The target is a DUF6883 domain-containing protein from Cyanophyceae.

Target sequence: MKLTSNLVIQDEKLTKYLLVYHAESDKSGYLALAGYSLDNWEVLKSDIIKAMEVAEIAKVKQTNWGIQFEVKSEWYGPNGRLIKVITIWQQDEGSDSVRFITLKPDRSQEK

Starting antibody Fv, with VH and VL each numbered sequentially: VH: QVQLVQSGAEVKKPGASVKVSCKASGYTFTSYPIHWVRQAPGQGLEWMGYIRVKKGKTKYNEKFRGKATMTSDTSASTAYMELSSLRSDDTAVYYCARASSSNYYAAYWGQGTTVTVSS VL: DIVMTQSPSTLSASVGDRVTITCKASQDSYEFMAWYQQKPGKAPKLLISDAFILVSGVPSRFSGSGSGTEFTLTISSLQPDDFATYFCQQKGETPDTFGQGTKLEIK

Predicted complex (target, then binder):
């Protein structure tokens, strides 16, 4: 089953969180391995959305505020290197859009 | 502008019931659930449940099942919460709240309704 | 239910100080986390959504961080208007739960 239509990623998720260094739970170092930085944040946004067209939903969870989705995906970043991520999404109660919450490295296939 | 206006403070005796109203304006009432949150004196916030006002579908925190009953009147753009069999530990401020359309966290709050239960 | 534990329960600070409030979840709730400010006699005010996102109109001295089970709210330079009680909330698991609150007092 795939996430389809009405995906929303707030620009601030990219420009103030994913691609900015944080002392805890930093995502920017992992994303940099695939060639992402603040300079090309729009490419990351586009690549996440594109990856959802083919990726399968790994987990679905009903909550008070909506339905949460975990999606495993992989794609080649702008520097040609493969990146593997788990993205977290929510379709809010009463909404037809599915908004991006966060991403984390998919380390399930590492030794 | 989104606004939630609640009914006034209530003083009740143990065993009575109370019905708190929450009148919504500035948006399409049927498009968002109304959440209810309580705050006992000097305490934190507790989520009580929500009502999807279009179809009247409710969900309750198990702690408040049987204590709270949430209803709505779409023609009046008003949500209600009734508390039954009141006890002194039901003394609290009761808030209604609505999520923000952009992030779906509670961004719009009523002013609160103080319910005091005393003998 | 996910238990949200805030620390400290009370914090005394001066105008200009950098302040950090921590919220720990009893289990992973991802970044489905919010921070609220509440002044006496007032409803809570949403400050931070999804652990990191500053709500429009909230001063830039407020920021959030953390992931999974540990989250922080930081005020980079405390202002007189910031003395209040702060709550975290998770909504990653039903029922939604709030931290017990942190009262930020003037020193």
């Amino acid at each position: 089953m795939k996430l389809t239509s009405n995906l929303v990623i707030q620009d601030e998720k990219l420009t103030k969180y994913l691609l900015v260094y944080h002392a805890e739970s930093d995502k920017s170092g992992y994303l940099a391995l695939a060639g992402y930085s603040l300079d090309n944040w729009e490419v990351l946004k586009s690549d996440i959305i594109k990856a959802m067209e083919v990726a399968e939903i790994a987990k679905v969870k009903q909550t008070n505020w909506g339905i949460q989705f975990e999606v495993k995906s992989e794609w080649y970043g702008p520097n040609g290197r493969l990146i593997k991520v788990i993205t977290i999404w929510q379709q809010d109660e009463g909404s037809d859009s599915v908004r991006f919450i966060t991403l984390k490295p998919d380390r399930s296939q590492e030794k | 502008q989104v606004q939630l206006v609640q009914s006034g403070a209530e003083v009740k005796k143990p065993g009575a019931s109370v019905k708190v109203s929450c009148k919504a304006s500035g948006y399409t009432f049927t498009s968002y659930p109304i959440h209810w949150v309580r705050q006992a004196p000097g305490q934190g916030l507790e989520w009580m449940g929500y009502i999807r006002v279009k179809k009247g579908k409710t969900k309750y925190n198990e702690k408040f099942r049987g204590k709270a009953t949430m209803t709505s009147d779409t023609s009046a753009s008003t949500a209600y919460m009734e508390l039954s069999s009141l006890r002194s530990d039901d003394t609290a401020v009761y808030y209604c709240a609505r999520a923000s359309s952009s992030n779906y966290y509670a961004a719009y709050w009523g002013q609160g309704t103080t319910v005091t239960v005393s003998s | 239910d996910i238990v949200m534990t805030q620390s400290p329960s009370t914090l005394s600070a001066s105008v200009g100080d950098r302040v950090t409030i921590t919220c720990k979840a009893s289990q992973d709730s991802y970044e489905f986390m919010a921070w609220y400010q509440q002044k006496p006699g007032k409803a809570p005010k949403l400050l931070i959504s999804d652990a990191f996102i500053l709500v429009s109109g909230v001063p830039s001295r407020f920021s959030g961080s953390g992931s999974g089970t540990e989250f922080t709210l930081t005020i980079s330079s405390l202002q007189p208007d910031d003395f209040a009680t702060y709550f975290c909330q998770q909504k990653g698991e039903t029922p939604d739960t709030f931290g017990q609150g942190t009262k930020l007092e003037i020193k």

Every structure and every effect on binding described here is predicted by computer, not measured.

Round 1 makes two VL mutations, G to K at position 92 and T to V at position 94. The glycine's backbone hydrogen-bonds to target K61 and Q68, and the threonine hydrogen-bonds to target N64. Predicted affinity falls sharply, so the starting design remains the baseline. No reliable pose emerges. Lysine may crowd a close backbone approach, and valine lacks threonine's hydroxyl.

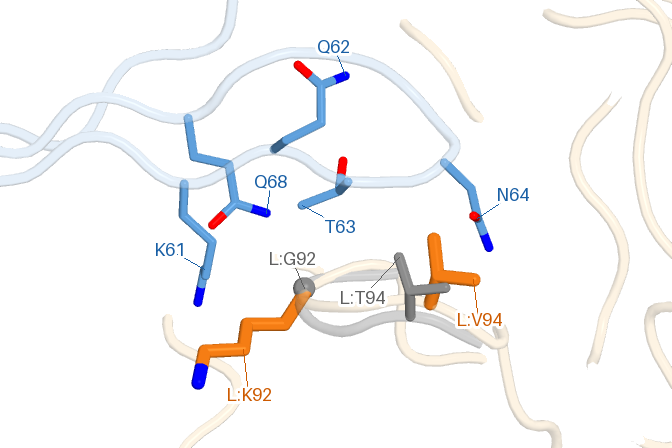
VL G to K at position 92 and T to V at position 94, with old side chains gray, new ones orange, and target K61, N64, Q68 and neighbors blue. Here and below, any dashes link polar atoms that lie close in one sampled model; the discussion ignores those that don't recur across predictions.

Round 2 changes Y to F at position 104 of VH and P to A at position 95 of VL. The tyrosine rests against target D92 and R99, while the proline grazes target N64. The variant is superior by the score and becomes the baseline. The pose shifts: VH F104 meets target W65, Q90 and D92, while VL A95 stays peripheral. Losing the hydroxyl may let the ring settle beside the target's tryptophan, though removing the proline could also help.

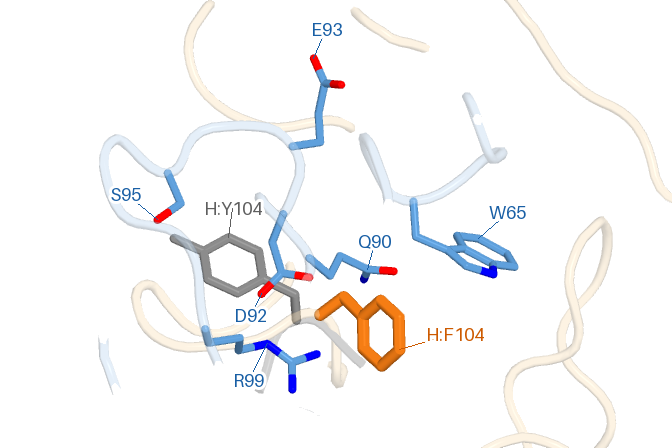
VH Y to F at position 104, near target W65, Q90, D92 and R99.

Round 3 tries S to P at position 31 of VH and G to L at position 92 of VL. The serine brushes target E93 and G94, and the glycine's backbone now bonds to target W65. By the model, this design is far less likely to bind, and it has no dependable pose. As in round 1, a side chain may not fit where the glycine sits.

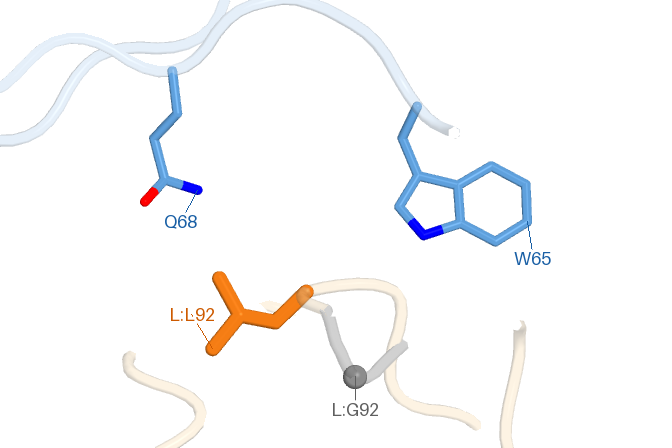
VL G to L at position 92, beside target W65 and Q68.

Round 4 mutates VL twice, I to N at position 53 and T to I at position 94. The isoleucine being replaced lies against target Q10 and E12, and the threonine's backbone bonds to target N64. The result is far inferior by the score. Without a trustworthy pose, contacts cannot say why, but this is another loss with a nonpolar residue at VL position 94.

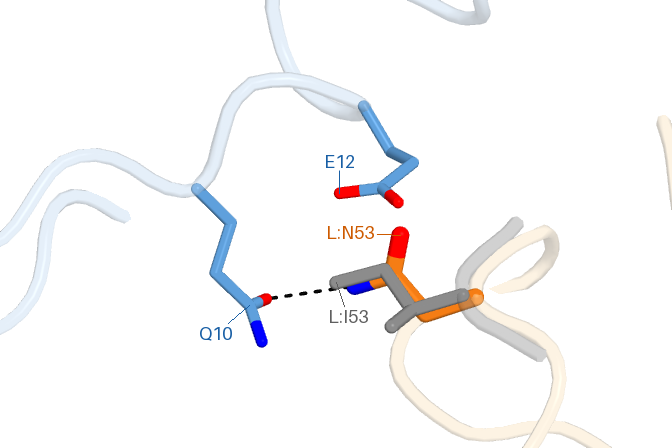
VL I to N at position 53, with target Q10 and E12.

Round 5 changes Y to A at position 50 and R to N at position 52, both in VH. Each original residue hydrogen-bonds to the backbone of target N64. The tyrosine also leans on target W65, and the arginine forms a salt bridge with target E93. Predicted affinity falls. VH A50 still touches target W65 and VH N52 hydrogen-bonds to target E93, but these contacts probably cannot repay the lost charge pair and backbone bonds.

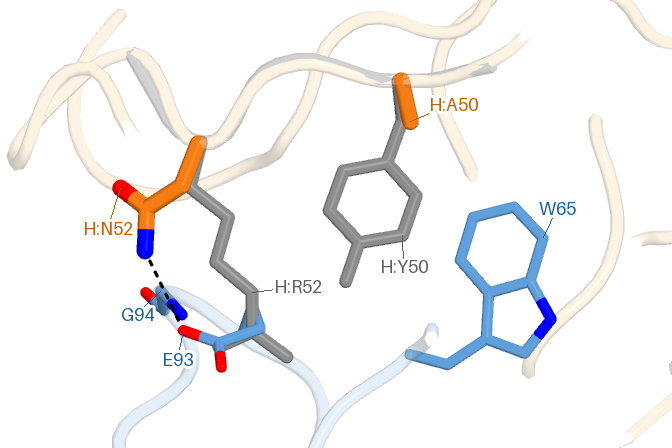
VH Y to A at position 50 and R to N at position 52, near target W65, E93 and G94.

Round 6 pairs F to R at position 52 with K to F at position 91, both in VL. VL F52 contacts target K16, Y17 and H22, and VL K91 lies against target W65. The model finds binding much less likely and settles on no clear pose. Arginine may be repelled by target K16, or a rigid ring may fit poorly where the flexible lysine sits.

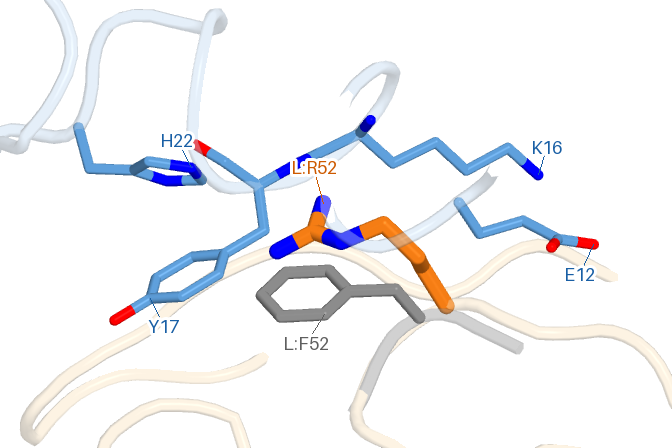
VL F to R at position 52, among target E12, K16, Y17 and H22.

Round 7 makes F to G at position 104 of VH and F to Y at position 32 of VL. The first ring touches target W65, Q90 and D92, and the second touches target I101. The design is inferior by the score. VL Y32 adds a hydrogen bond to target Q90, but VH G104 hardly reaches the target. The lost aromatic packing probably outweighs the new bond.

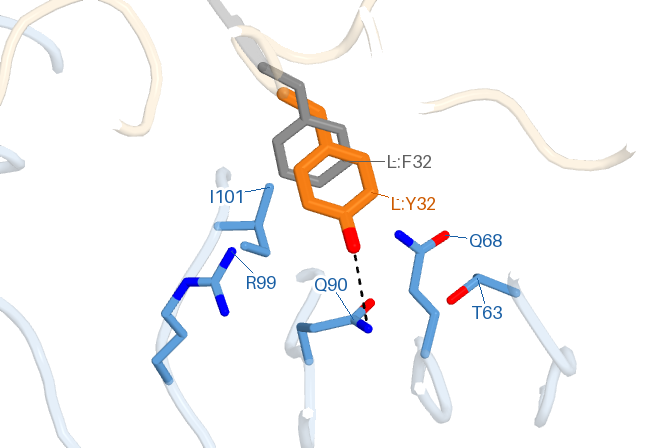
VL F to Y at position 32, near target Q68, Q90 and I101.

Round 8 combines F to N at position 104 of VH with I to N at position 53 of VL. The phenylalanine sits against target W65, Q90 and D92, and the isoleucine against target Q10 and E12. Predicted affinity falls steeply. Both asparagines find hydrogen bonds, VH N104 to the backbone of target W65 and VL N53 to target Q10. Such bonds replace ones already made with water, so they likely gain less than burying a hydrophobic side chain does.

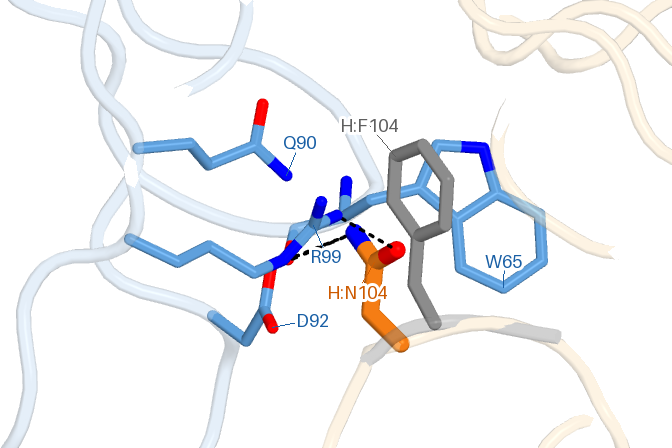
VH F to N at position 104, with target W65, Q90, D92 and R99.

Round 9 changes P to D at position 33 and F to G at position 104, both in VH. The proline rests on target E93, and the ring on target W65, Q90 and D92. The variant is far inferior by the score. Glycine again gives up most of the packing, and VH D33 puts a negative charge close to target E93. That repulsion may explain a larger loss than in round 7.

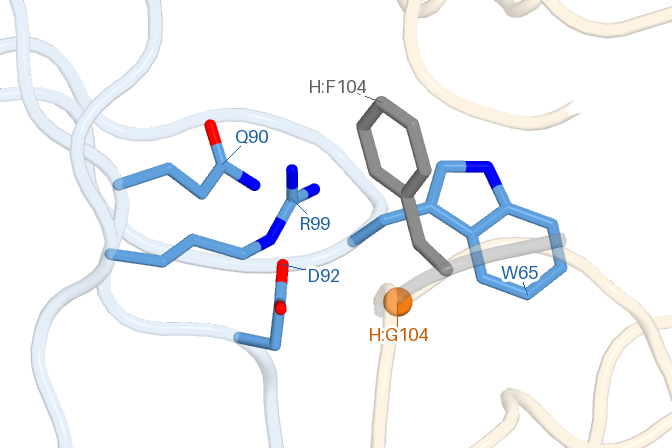
VH F to G at position 104, facing target W65, Q90, D92 and R99.

Round 10 tries T to D at position 94 and D to M at position 96 in VL. The threonine's backbone bonds to target N64, and the old aspartate touches target W65. By the model, binding is less likely. Both contacts survive, but several VH contacts disappear and VL E70 ends up near the like-charged target E24. The cost may come from these wider adjustments.

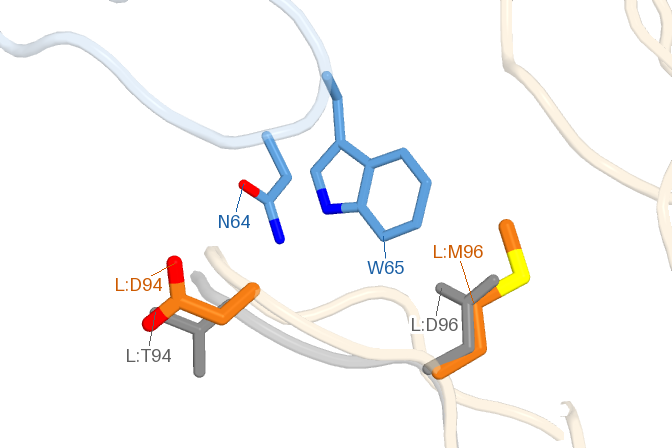
VL T to D at position 94 and D to M at position 96, beside target N64 and W65.

Round 11 alters neighbors in VL, Y to F at position 30 and E to M at position 31. The tyrosine contacts target I88, I101 and T102, and the glutamate hydrogen-bonds to target Y17. Predicted affinity rises, and both mutations join the baseline. VL F30 keeps only the contact with target I88, while VL M31 lies against target Y17. Less polar side chains may be cheaper to bury on this fairly hydrophobic patch, though neither mutation is tested alone.

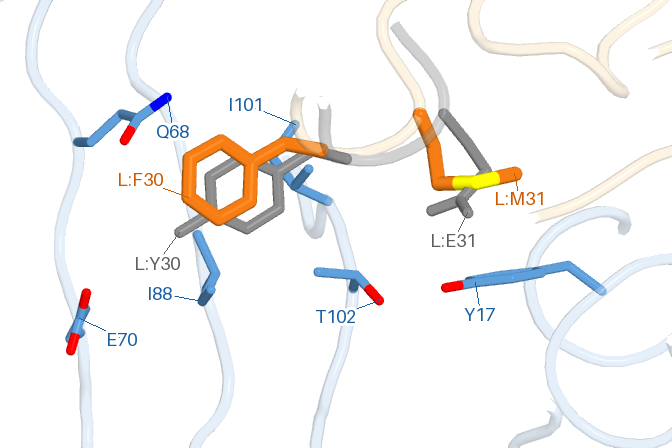
VL Y to F at position 30 and E to M at position 31, near target Y17, I88, I101 and T102.

Round 12 makes N to E at position 103 of VH and D to W at position 96 of VL. The asparagine rests on target R99, and the aspartate now only skims target W65. The design is far inferior by the score. No credible pose forms, so the contacts cannot show whether the added charge or the added bulk is responsible.

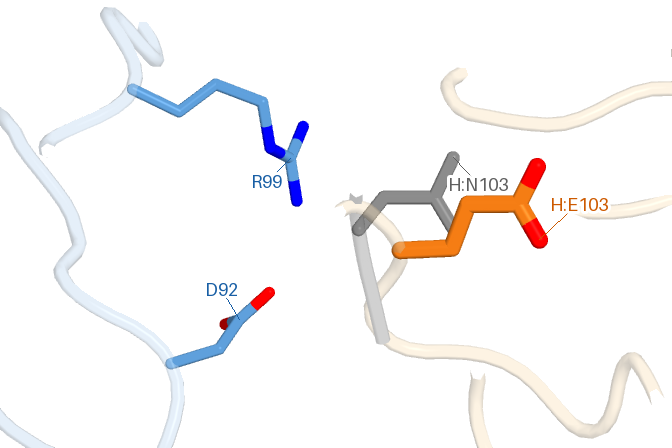
VH N to E at position 103, with target D92 and R99.

Round 13 repeats D to W at position 96 of VL, this time with K to H at position 59 of VH. The aspartate and lysine only graze target W65 and N64, respectively. The model rates this variant more likely to bind, and it becomes the baseline. VL W96 presses against target W65 and VH H59 hydrogen-bonds to target N64, plausibly tightening the hold on that loop. Since tryptophan can fit here, the loss in round 12 probably involves VH E103.

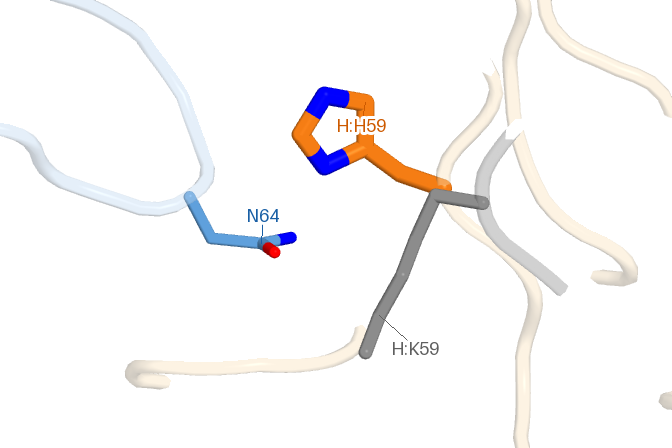
VH K to H at position 59, next to target N64.

Round 14 changes D to Q at position 28 and F to W at position 52 in VL. The aspartate hydrogen-bonds to target S25, and the phenylalanine sits on target K16 and Y17. Predicted affinity falls a long way, and the pose is uncertain. The larger ring may not fit against the target helix, or glutamine may give up the hydrogen bond.

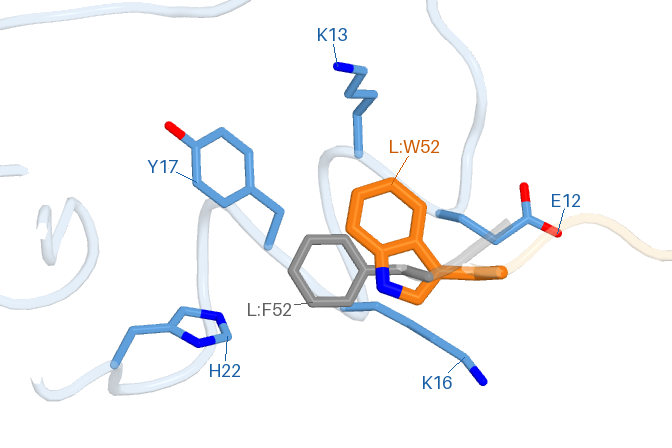
VL F to W at position 52, near target K13, K16, Y17 and H22.

Round 15 tries S to T at position 31 of VH and F to Y at position 30 of VL. The serine now shares a backbone hydrogen bond with target G94, and the phenylalanine lightly touches target S25. The result is far inferior by the score. VL Y30 regains target I88 and T102, but VH T31 has no stable contact, and VH Y32 and P33 leave target E93. A loosened grip on that target loop is a plausible cause.

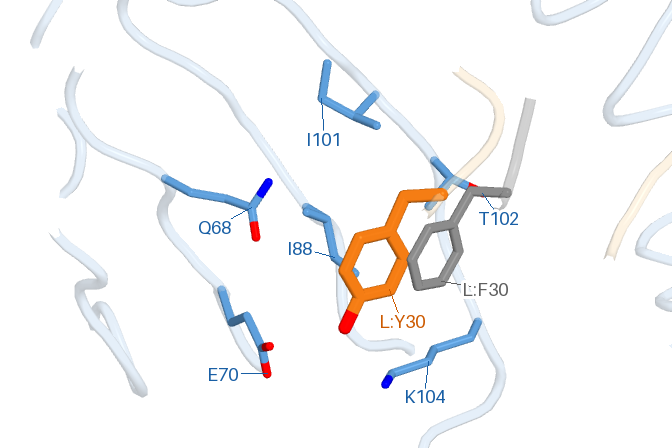
VL F to Y at position 30, among target E70, I88, I101 and T102.

Round 16 makes G to W at position 92 and E to F at position 93 in VL. The glycine's backbone bonds to target W65, and the glutamate brushes target N64 and W65. Binding is far less likely, by the model, with no convincing pose. Lysine, leucine and tryptophan at VL position 92 all share this outcome, which suggests a lack of room, although each comes with a second mutation.

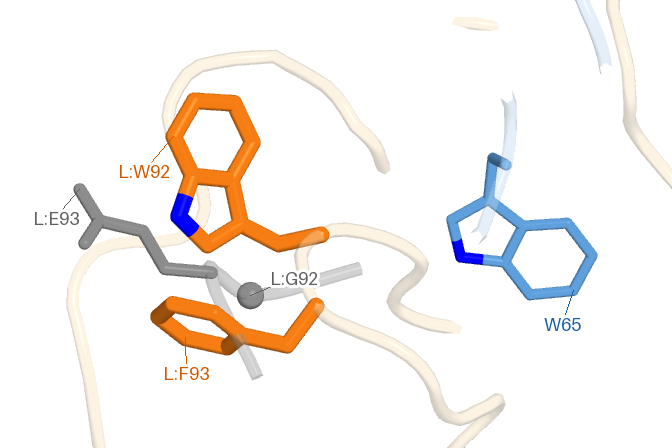
VL G to W at position 92 and E to F at position 93, beside target W65.

Round 17 changes F to M at position 104 of VH and W to I at position 96 of VL. Both rings contact target W65, and the phenylalanine also reaches target Q90 and I101. Predicted affinity falls heavily. Each replacement packs only against target W65, and VH S31 and Y32 lose contacts with target G94. Hydrophobicity alone seems insufficient, and the breadth of the rings probably matters.

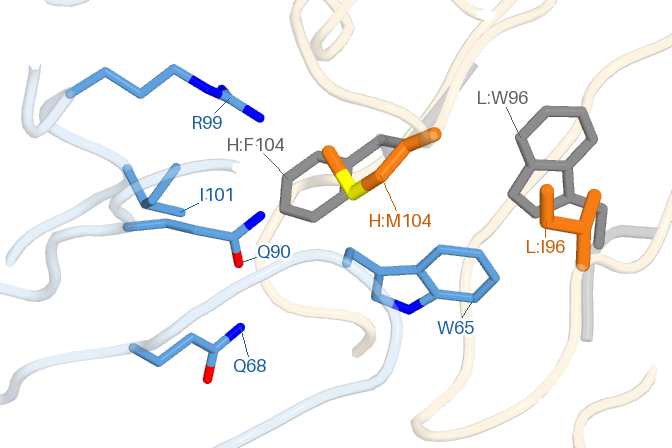
VH F to M at position 104 and VL W to I at position 96, near target W65, Q90 and I101.

The best design is the baseline from round 13, far superior to the start by the score. It carries VH H59 and F104 along with VL F30, M31, A95 and W96.

Its sequence: VH: QVQLVQSGAEVKKPGASVKVSCKASGYTFTSYPIHWVRQAPGQGLEWMGYIRVKKGKTHYNEKFRGKATMTSDTSASTAYMELSSLRSDDTAVYYCARASSSNFYAAYWGQGTTVTVSS VL: DIVMTQSPSTLSASVGDRVTITCKASQDSFMFMAWYQQKPGKAPKLLISDAFILVSGVPSRFSGSGSGTEFTLTISSLQPDDFATYFCQQKGETAWTFGQGTKLEIK

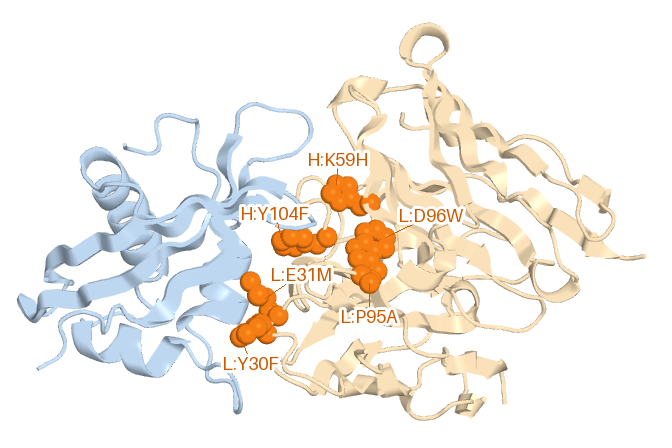
The whole final complex, with the target pale blue, the binder pale orange and side chains that differ from the start as orange spheres.

The predictions favor a binder that surrounds target W65 with aromatic rings, here VH W47, Y50 and F104 and VL W96. Next door, target N64 takes hydrogen bonds from VH Y50, VH H59 and the backbone of VL T94. The loop at target E93 and G94 suits a positive partner, VH R52, and close backbone pairing with VH S31 and S101. Around the target helix and target I101, the model prefers hydrophobic side chains such as VL M31, F32, F52 and I53, with VL D50 balancing target K13.

Because the mutations come in pairs, lessons about single positions remain inferences. Still, the predictions argue against bulk at VL position 92, replacing VL T94 or F52, trading the ring at VH position 104 for a nonaromatic residue, and placing acids near target E93. They also give little reason to swap established hydrophobic packing for a new hydrogen bond.